Sequence variants of a minibinder against a head decoration protein

The target was a head decoration protein from Gammaproteobacteria.

Target sequence: MTQFKRYGSHVLAEVDGLSRDDATLTGGVFVDGEVVGQLDNGHHTKLNLAADAADAQEAVAVVLGDVDASALDRPGVVHARLTSVREKALVWPNGITPEQKAAALRQLADRNIIARY

Starting binder sequence: SMSAEEMREFFRRLQREYAEDEQIRKVARWLERKVREVFEEGVELDPDTNFVILNAMNWLYKRIERRFRRTIRRAMKVFEEYLSPEEIRRIYQ

Folding the sequences together gives this model.
Amino acid sequence: MTQFKRYGSHVLAEVDGLSRDDATLTGGVFVDGEVVGQLDNGHHTKLNLAADAADAQEAVAVVLGDVDASALDRPGVVHARLTSVREKALVWPNGITPEQKAAALRQLADRNIIARY
Amino acid sequence: SMSAEEMREFFRRLQREYAEDEQIRKVARWLERKVREVFEEGVELDPDTNFVILNAMNWLYKRIERRFRRTIRRAMKVFEEYLSPEEIRRIYQ
């Protein structure tokens, strides 16, 4: 690591100008490579693994960079499509099971965000 | 198999046929450029770039008309050659 934190180590390849979206992040502290869900209003938030989840239960994107949206919603960047990611560099919610992770990876793959081993 | 010239001509055709679809046109243009870089300019095709090229072709396959699908599948087979069966499966799932 240089003296400054570098982001995007999870990104193996992407399509210039197409893979990334500007996003509004809400409801927590996000780190580079974190898999996130999305609220009905379009804001990105913590992937919700609760059995009774009403929203944000589908993995839709991967955060680029660290963003602290715990007190106020914050602008950020996500990879939303056409991205190949290093699976081991992805950041998951605490307590995610192998089955939940496999489901989330399938949800990301439906959006052409595909993990390589 | 499909030659680099045939692939470039095909992706140029997609750009014309889908000129009003910004996403399809841009992905097709990006793929045309990648084919030129790899096969005409000698840019080394690393496995990660190969993977996202095939990923992008599959993205097009799902969105273009049936009349183009056989042809794009020919291009996809060129880029499958150096990927593992597991990697290919993850793209096509």

All structures and binding effects described here were predicted by computation, and none was measured.

Candidate 1. Introducing F51Y was predicted to impair binding relative to the starting design. F51, in binder helix 3, lay against target S84, I114 and R116, and tyrosine kept the same partners. The added hydroxyl may have been costly to bury in a partly nonpolar site. The starting design remained the current lead.

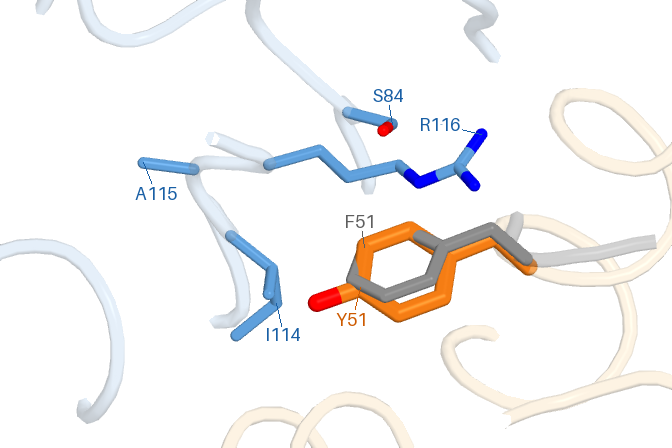
Close-up of F51Y with target S84, I114, A115 and R116, showing the old side chain in gray, the new one in orange and target residues in blue. In every panel, a dashed line is a polar contact in that particular model; some don't hold up in repeat predictions, and the text doesn't count them.

Candidate 2. With W30V, predicted binding became much looser. The tryptophan in binder helix 2 had rested on target V15, whereas the valine variant could not be placed reliably on the target. Valine was probably too short to replace the broad indole surface, and the change was dropped.

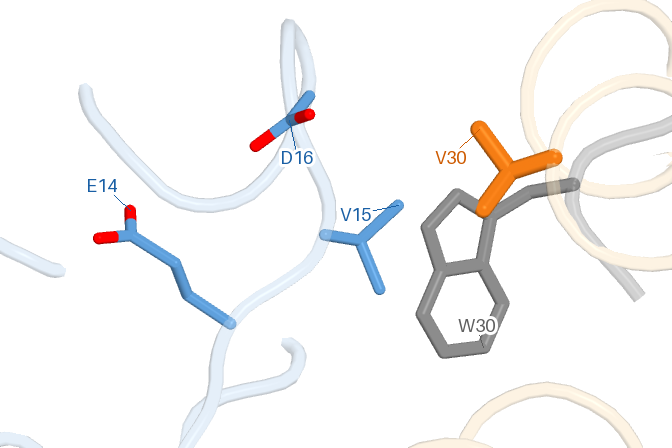
Close-up of W30V with target E14, V15 and D16.

Candidate 3. The V52L form of the binder was predicted to grip the target far more tightly. In helix 3, valine had contacted target A13 and E14; leucine kept these and also reached target V15 and L82, although binder V27 lost its packing against target L18. Longer nonpolar reach may have helped, as may the removal of a β-branched side chain, which is crowded next to a helical backbone. This candidate became the current lead.

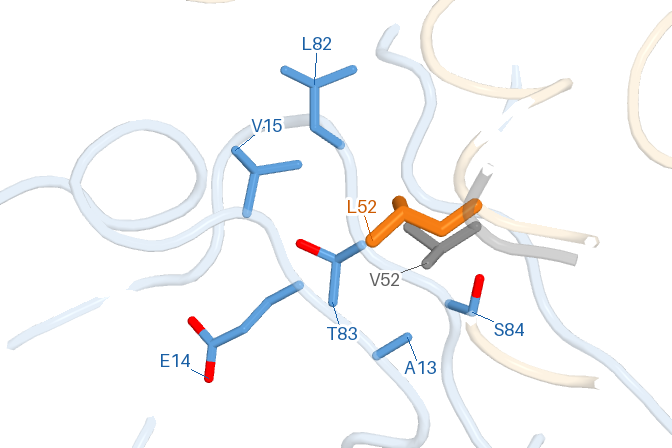
Close-up of V52L with target A13, E14, V15 and L82 among the residues drawn.

Candidate 4. In the modelled complex, the N55L variant bound about as favorably as the current lead. N55, in helix 3, had hydrogen-bonded to the backbone and side chain of target N112. Leucine gave up those bonds, stayed against target N112 and I114, and added L82. Binder K62 also lost its hydrogen bonds, while helix 2 gained contacts with target G17 and L18. Gains and losses may have cancelled, and the change was not kept.

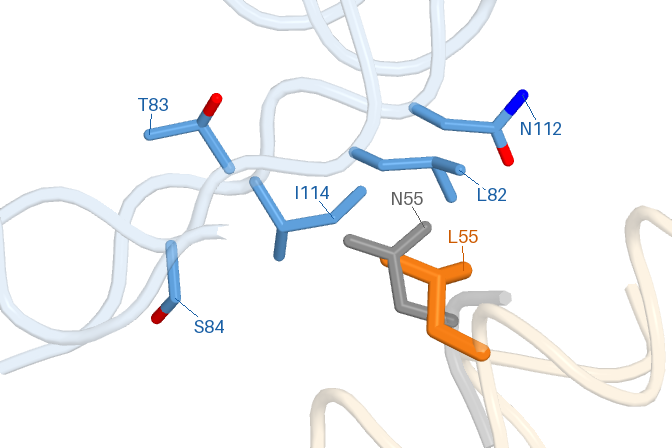
Close-up of N55L with target L82, T83, S84, N112 and I114.

Candidate 5. Relative to the current lead, A56L gave a far poorer predicted binder. This helix 3 alanine had only grazed target L82, and no reliable arrangement of the complex emerged with leucine. The position may have had room for only a small side chain, so that extra bulk disturbed the fit. Alanine was retained.

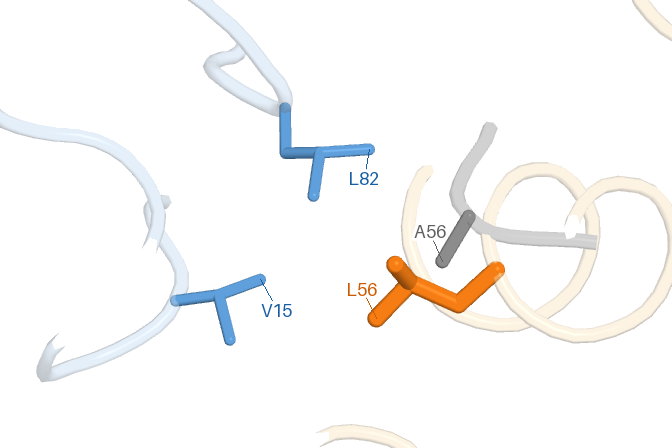
Close-up of A56L with target V15 and L82.

Candidate 6. For W59F, predicted affinity went up. The helix 3 tryptophan had lain against target L82 and N112, and phenylalanine contacted target R81 as well. Binder R63 gained a hydrogen bond to target N112, although some packing on target L12 and I114 was lost. The smaller ring may have fitted this patch more closely. W59F joined V52L in the current lead.

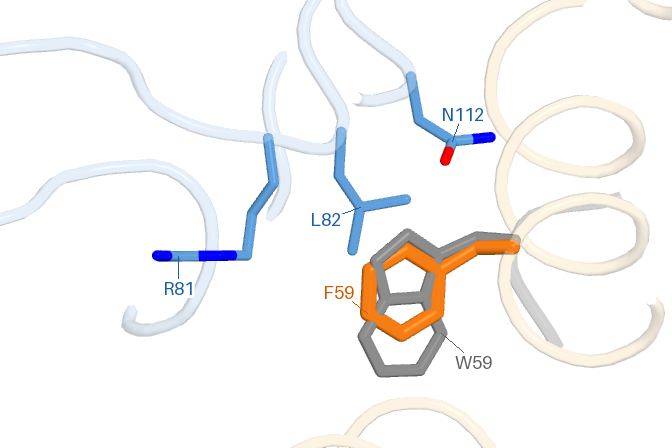
Close-up of W59F with target R81, L82 and N112.

Candidate 7. When N55L was introduced into this new lead, the computed result was impaired binding. Leucine again gave up the hydrogen bonds to target N112, but now packed only against target I114. Binder F59 also lost contact with target R81 and N112, while new contacts formed at target L12, G17 and L18. Comparison with candidate 4 suggested that the asparagine mattered more beside F59 than beside W59, and it was kept.

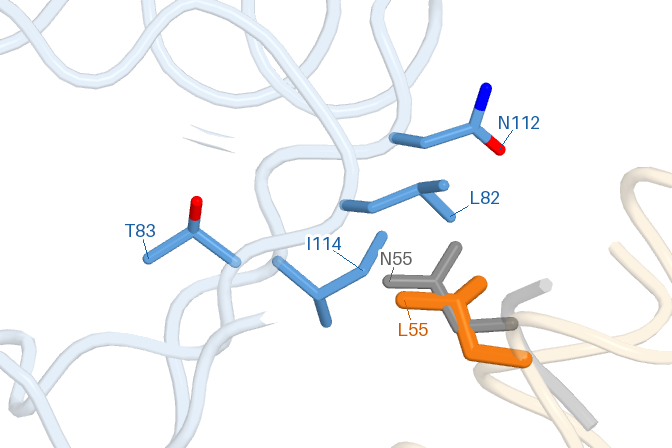
Close-up of N55L with target L82, T83, N112 and I114.

Candidate 8. With P47H, predicted binding held steady. The proline in helix 3 had no persistent contact with the target, and histidine only brushed target R116. A salt bridge appeared between binder R90 and target E87 without evident benefit. The position seemed peripheral, and the current lead was unchanged.

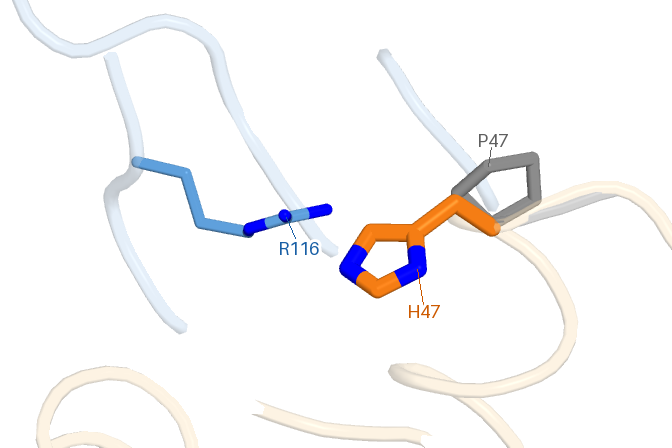
Close-up of P47H with target R116.

Candidate 9. The form carrying D48L and E87S was predicted to hold the target less tightly. Binder D48 in helix 3 and binder E87 in helix 5 had each formed a salt bridge with target R116. Leucine instead lay against target L12, serine made no lasting contact, and binder R90 lost its hydrogen bond to the target A115 backbone. Lost charge pairing was a plausible cause, but the effects of the two changes could not be separated. Neither was kept.

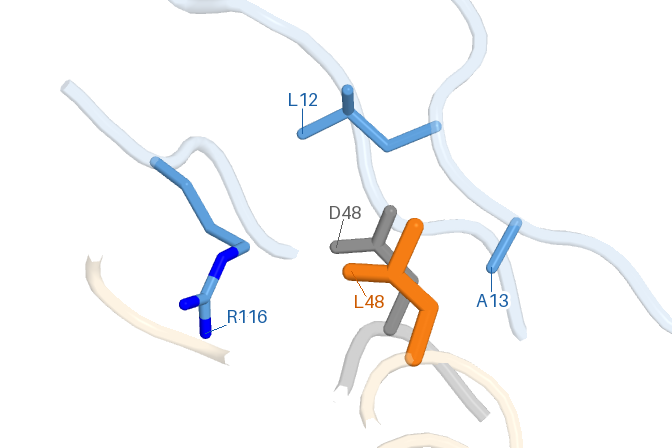
Close-up of D48L with target L12, A13 and R116.

Candidate 10. In the modelled complex, the N58I variant bound less favorably than the current lead. Both side chains at this helix 3 position made only marginal contact with target N112, and the binder even gained packing elsewhere, on target L12 and I114. The contacts did not explain the decline. Asparagine was retained.

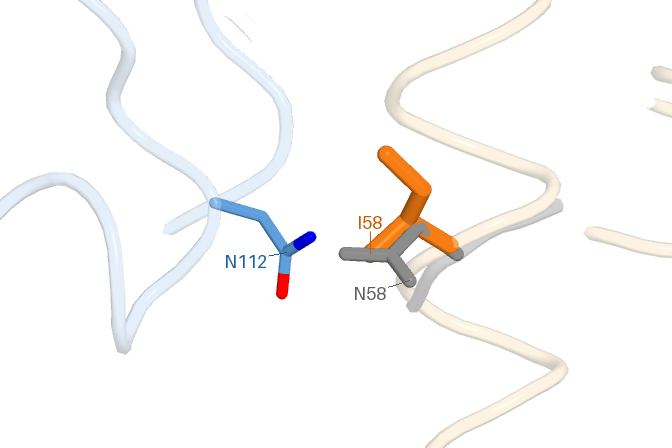
Close-up of N58I with target N112.

Candidate 11. Applied to the current lead, F51Y again gave a poorer predicted binder. Tyrosine preserved the packing against target I114 and R116 and added a hydrogen bond to the target A115 backbone, while binder Q23 lost contact with target R81. The new bond may not have repaid the cost of removing the hydroxyl from water. The change was discarded.

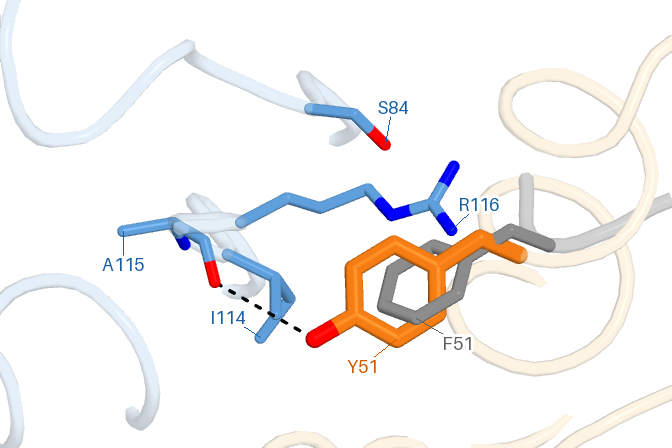
Close-up of F51Y with target S84, I114, A115 and R116.

Candidate 12. For V27A together with F51I, computed affinity rose. In helix 2, alanine skimmed target L18 and L82 much as valine had. Isoleucine only lightly touched target S84 and I114, where phenylalanine had packed against target I114 and R116. Elsewhere, binder Q23 and D48 gained packing on target L18 and L12, respectively, and binder K26 bonded to the target G17 backbone. The links from binder R63 to target N112 and from binder E87 to target R116 were lost. Smaller side chains may have let the helices settle differently, but neither change could be credited alone. Both entered the current lead.

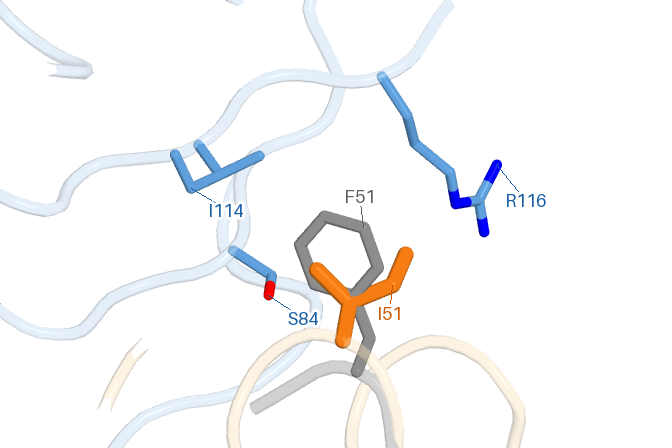
Close-up of F51I with target S84, I114 and R116.

Candidate 13. Introducing L52V and N55Q was predicted to impair binding severely. Valine no longer reached target V15 and L82. Glutamine bonded to the backbone of target T83 and N112 but lost the bond to the N112 side chain, and binder K62 lost its bonds to target D110 and N112. Candidate 3 suggested that the return to valine contributed, while the share due to glutamine remained unknown. Both changes were dropped.

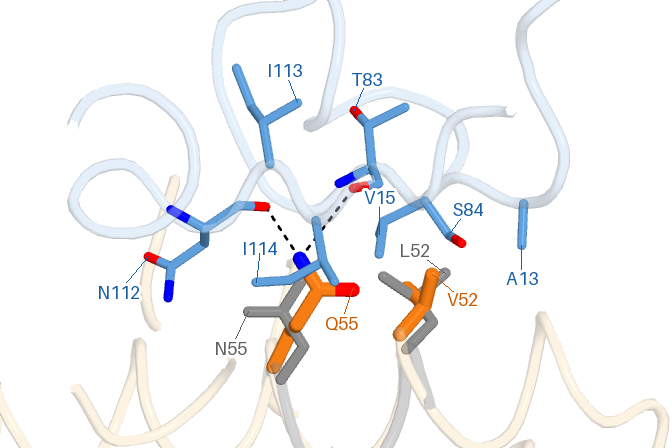
Close-up of L52V and N55Q with target residues including A13, V15, T83, N112 and I114.

Candidate 14. With R90K and Q93H, predicted binding stayed about level. In helix 5, lysine replaced the glancing contacts of arginine with packing on target I114 and a hydrogen bond to the target A115 backbone. At the binder's C-terminus, histidine stayed against target R106 but lost the bond to its backbone and the contact with target A109. These effects may have offset each other, and neither change was adopted.

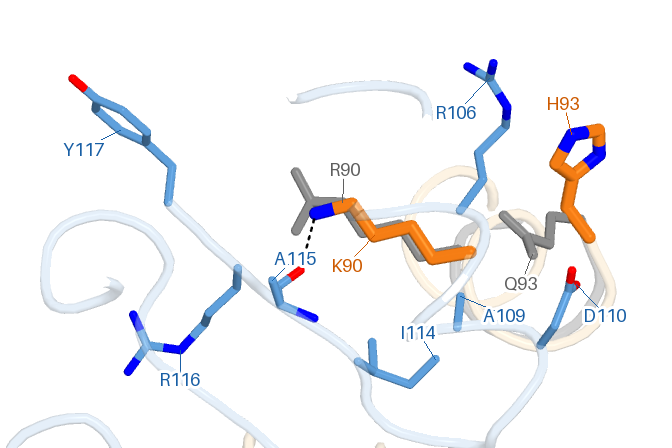
Close-up of R90K and Q93H with target residues including R106, A109, I114 and A115.

Candidate 15. The L52I form was predicted to grip the target less tightly. Isoleucine kept target A13 and L82 and added T83, but lost E14 and V15, while binder N55 lost its packing on target I114. Because the two isomers are the same size, the result pointed to shape, with isoleucine sharing the β-branch of valine. Leucine was retained.

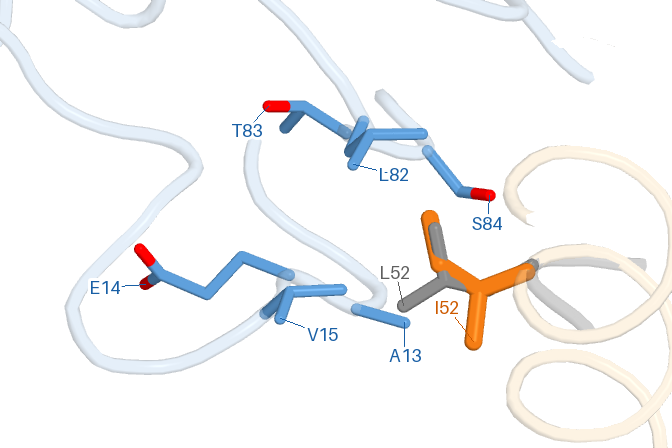
Close-up of L52I with target A13, E14, V15, L82, T83 and S84.

Candidate 16. In the modelled complex, the A19P variant bound about as favorably as the current lead. Neither residue at this binder loop position made sustained contact with the target. The loop apparently tolerated the more rigid proline, but the change was not carried forward.

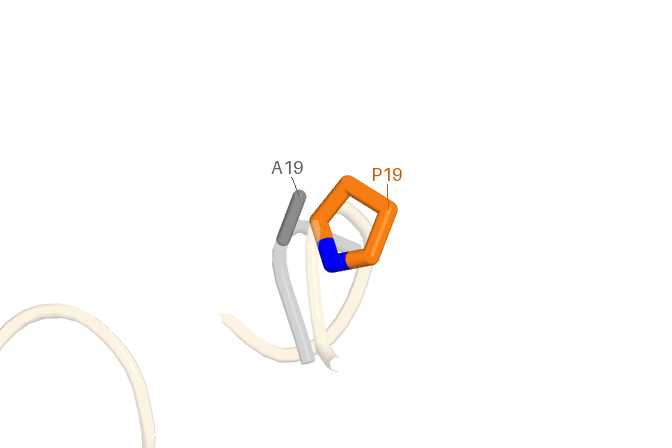
Close-up of A19P, with no target residue near enough to be drawn.

Candidate 17. Relative to the current lead, L52P gave a roughly equivalent predicted binder. Of the target residues that leucine had contacted, proline kept only A13. Binder I51 gained packing on target R116 and binder R90 paired with target E87, while contacts at target L12 and R81 were lost. The contacts did not readily explain this tolerance, especially as proline often strains helices, and reach alone could not account for the preferences at position 52. Leucine stayed in place.

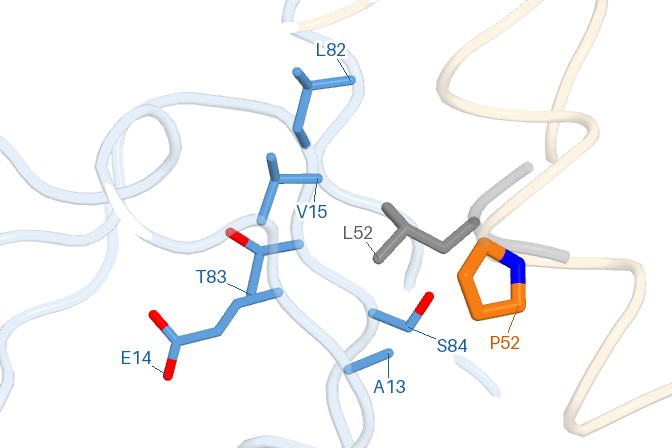
Close-up of L52P with target A13, E14, V15, L82, T83 and S84.

Candidate 18. For V38K with R90Q, predicted affinity was essentially flat. Position 38, in helix 2, had no stable target contact with either side chain. Glutamine at 90, like lysine earlier, lay against target I114 and bonded to the target A115 backbone. Binder E87 regained its salt bridge with target R116, while binder N55 lost its packing on target I114. The rearrangement brought no evident net gain, and neither change was kept.

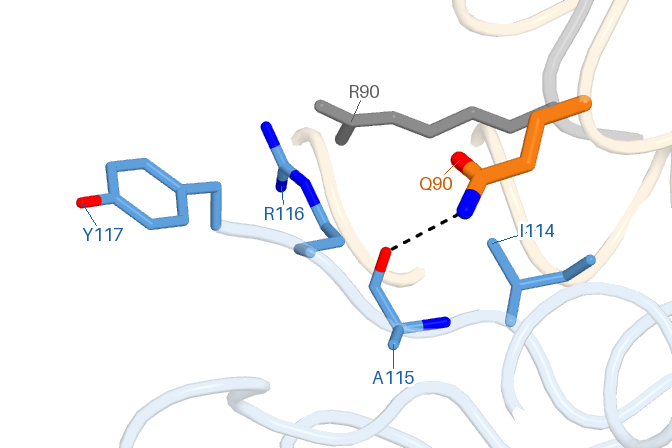
Close-up of R90Q with target I114, A115, R116 and Y117.

The best design overall was candidate 12, which carried V27A, F51I, V52L and W59F. It was predicted to bind far better than the starting design, and its interface was modelled with confidence.

Final binder sequence: SMSAEEMREFFRRLQREYAEDEQIRKAARWLERKVREVFEEGVELDPDTNILILNAMNFLYKRIERRFRRTIRRAMKVFEEYLSPEEIRRIYQ

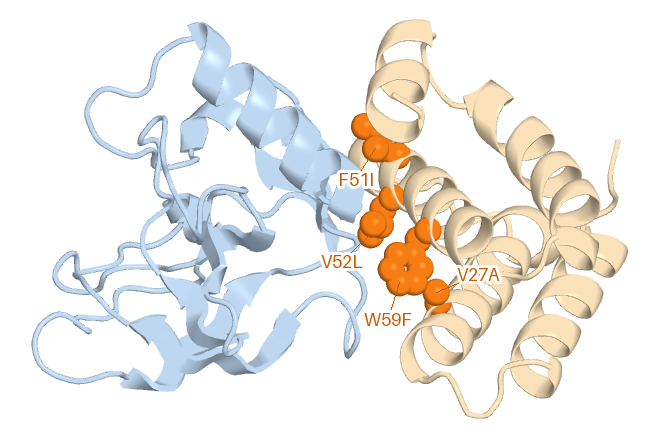
The whole final complex, with the target in pale blue, the binder in pale orange and the side chains that differ from the start as orange spheres.

Taken together, the predictions favored an interface centered on binder helix 3, with leucine at 52 against target A13, E14, V15 and L82, and phenylalanine at 59 against target R81, L82 and N112. Beside these nonpolar residues, they favored asparagine at 55, which hydrogen-bonded to target N112 along with binder K62. They also favored the large aromatic W30 over target V15, a small residue at 56, asparagine over isoleucine at 58, and A27 with I51 as a pair. An acidic partner for target R116, supplied by binder D48, appeared useful, although it was never tested alone.

The changes to avoid, according to the predictions, were valine at 30, tyrosine at 51, β-branched residues at 52, leucine at 55 alongside F59, leucine at 56, and removal of the acids at 48 and 87 together. The substitutions tried at binder positions 19, 38, 47, 90 and 93 made little difference to predicted binding.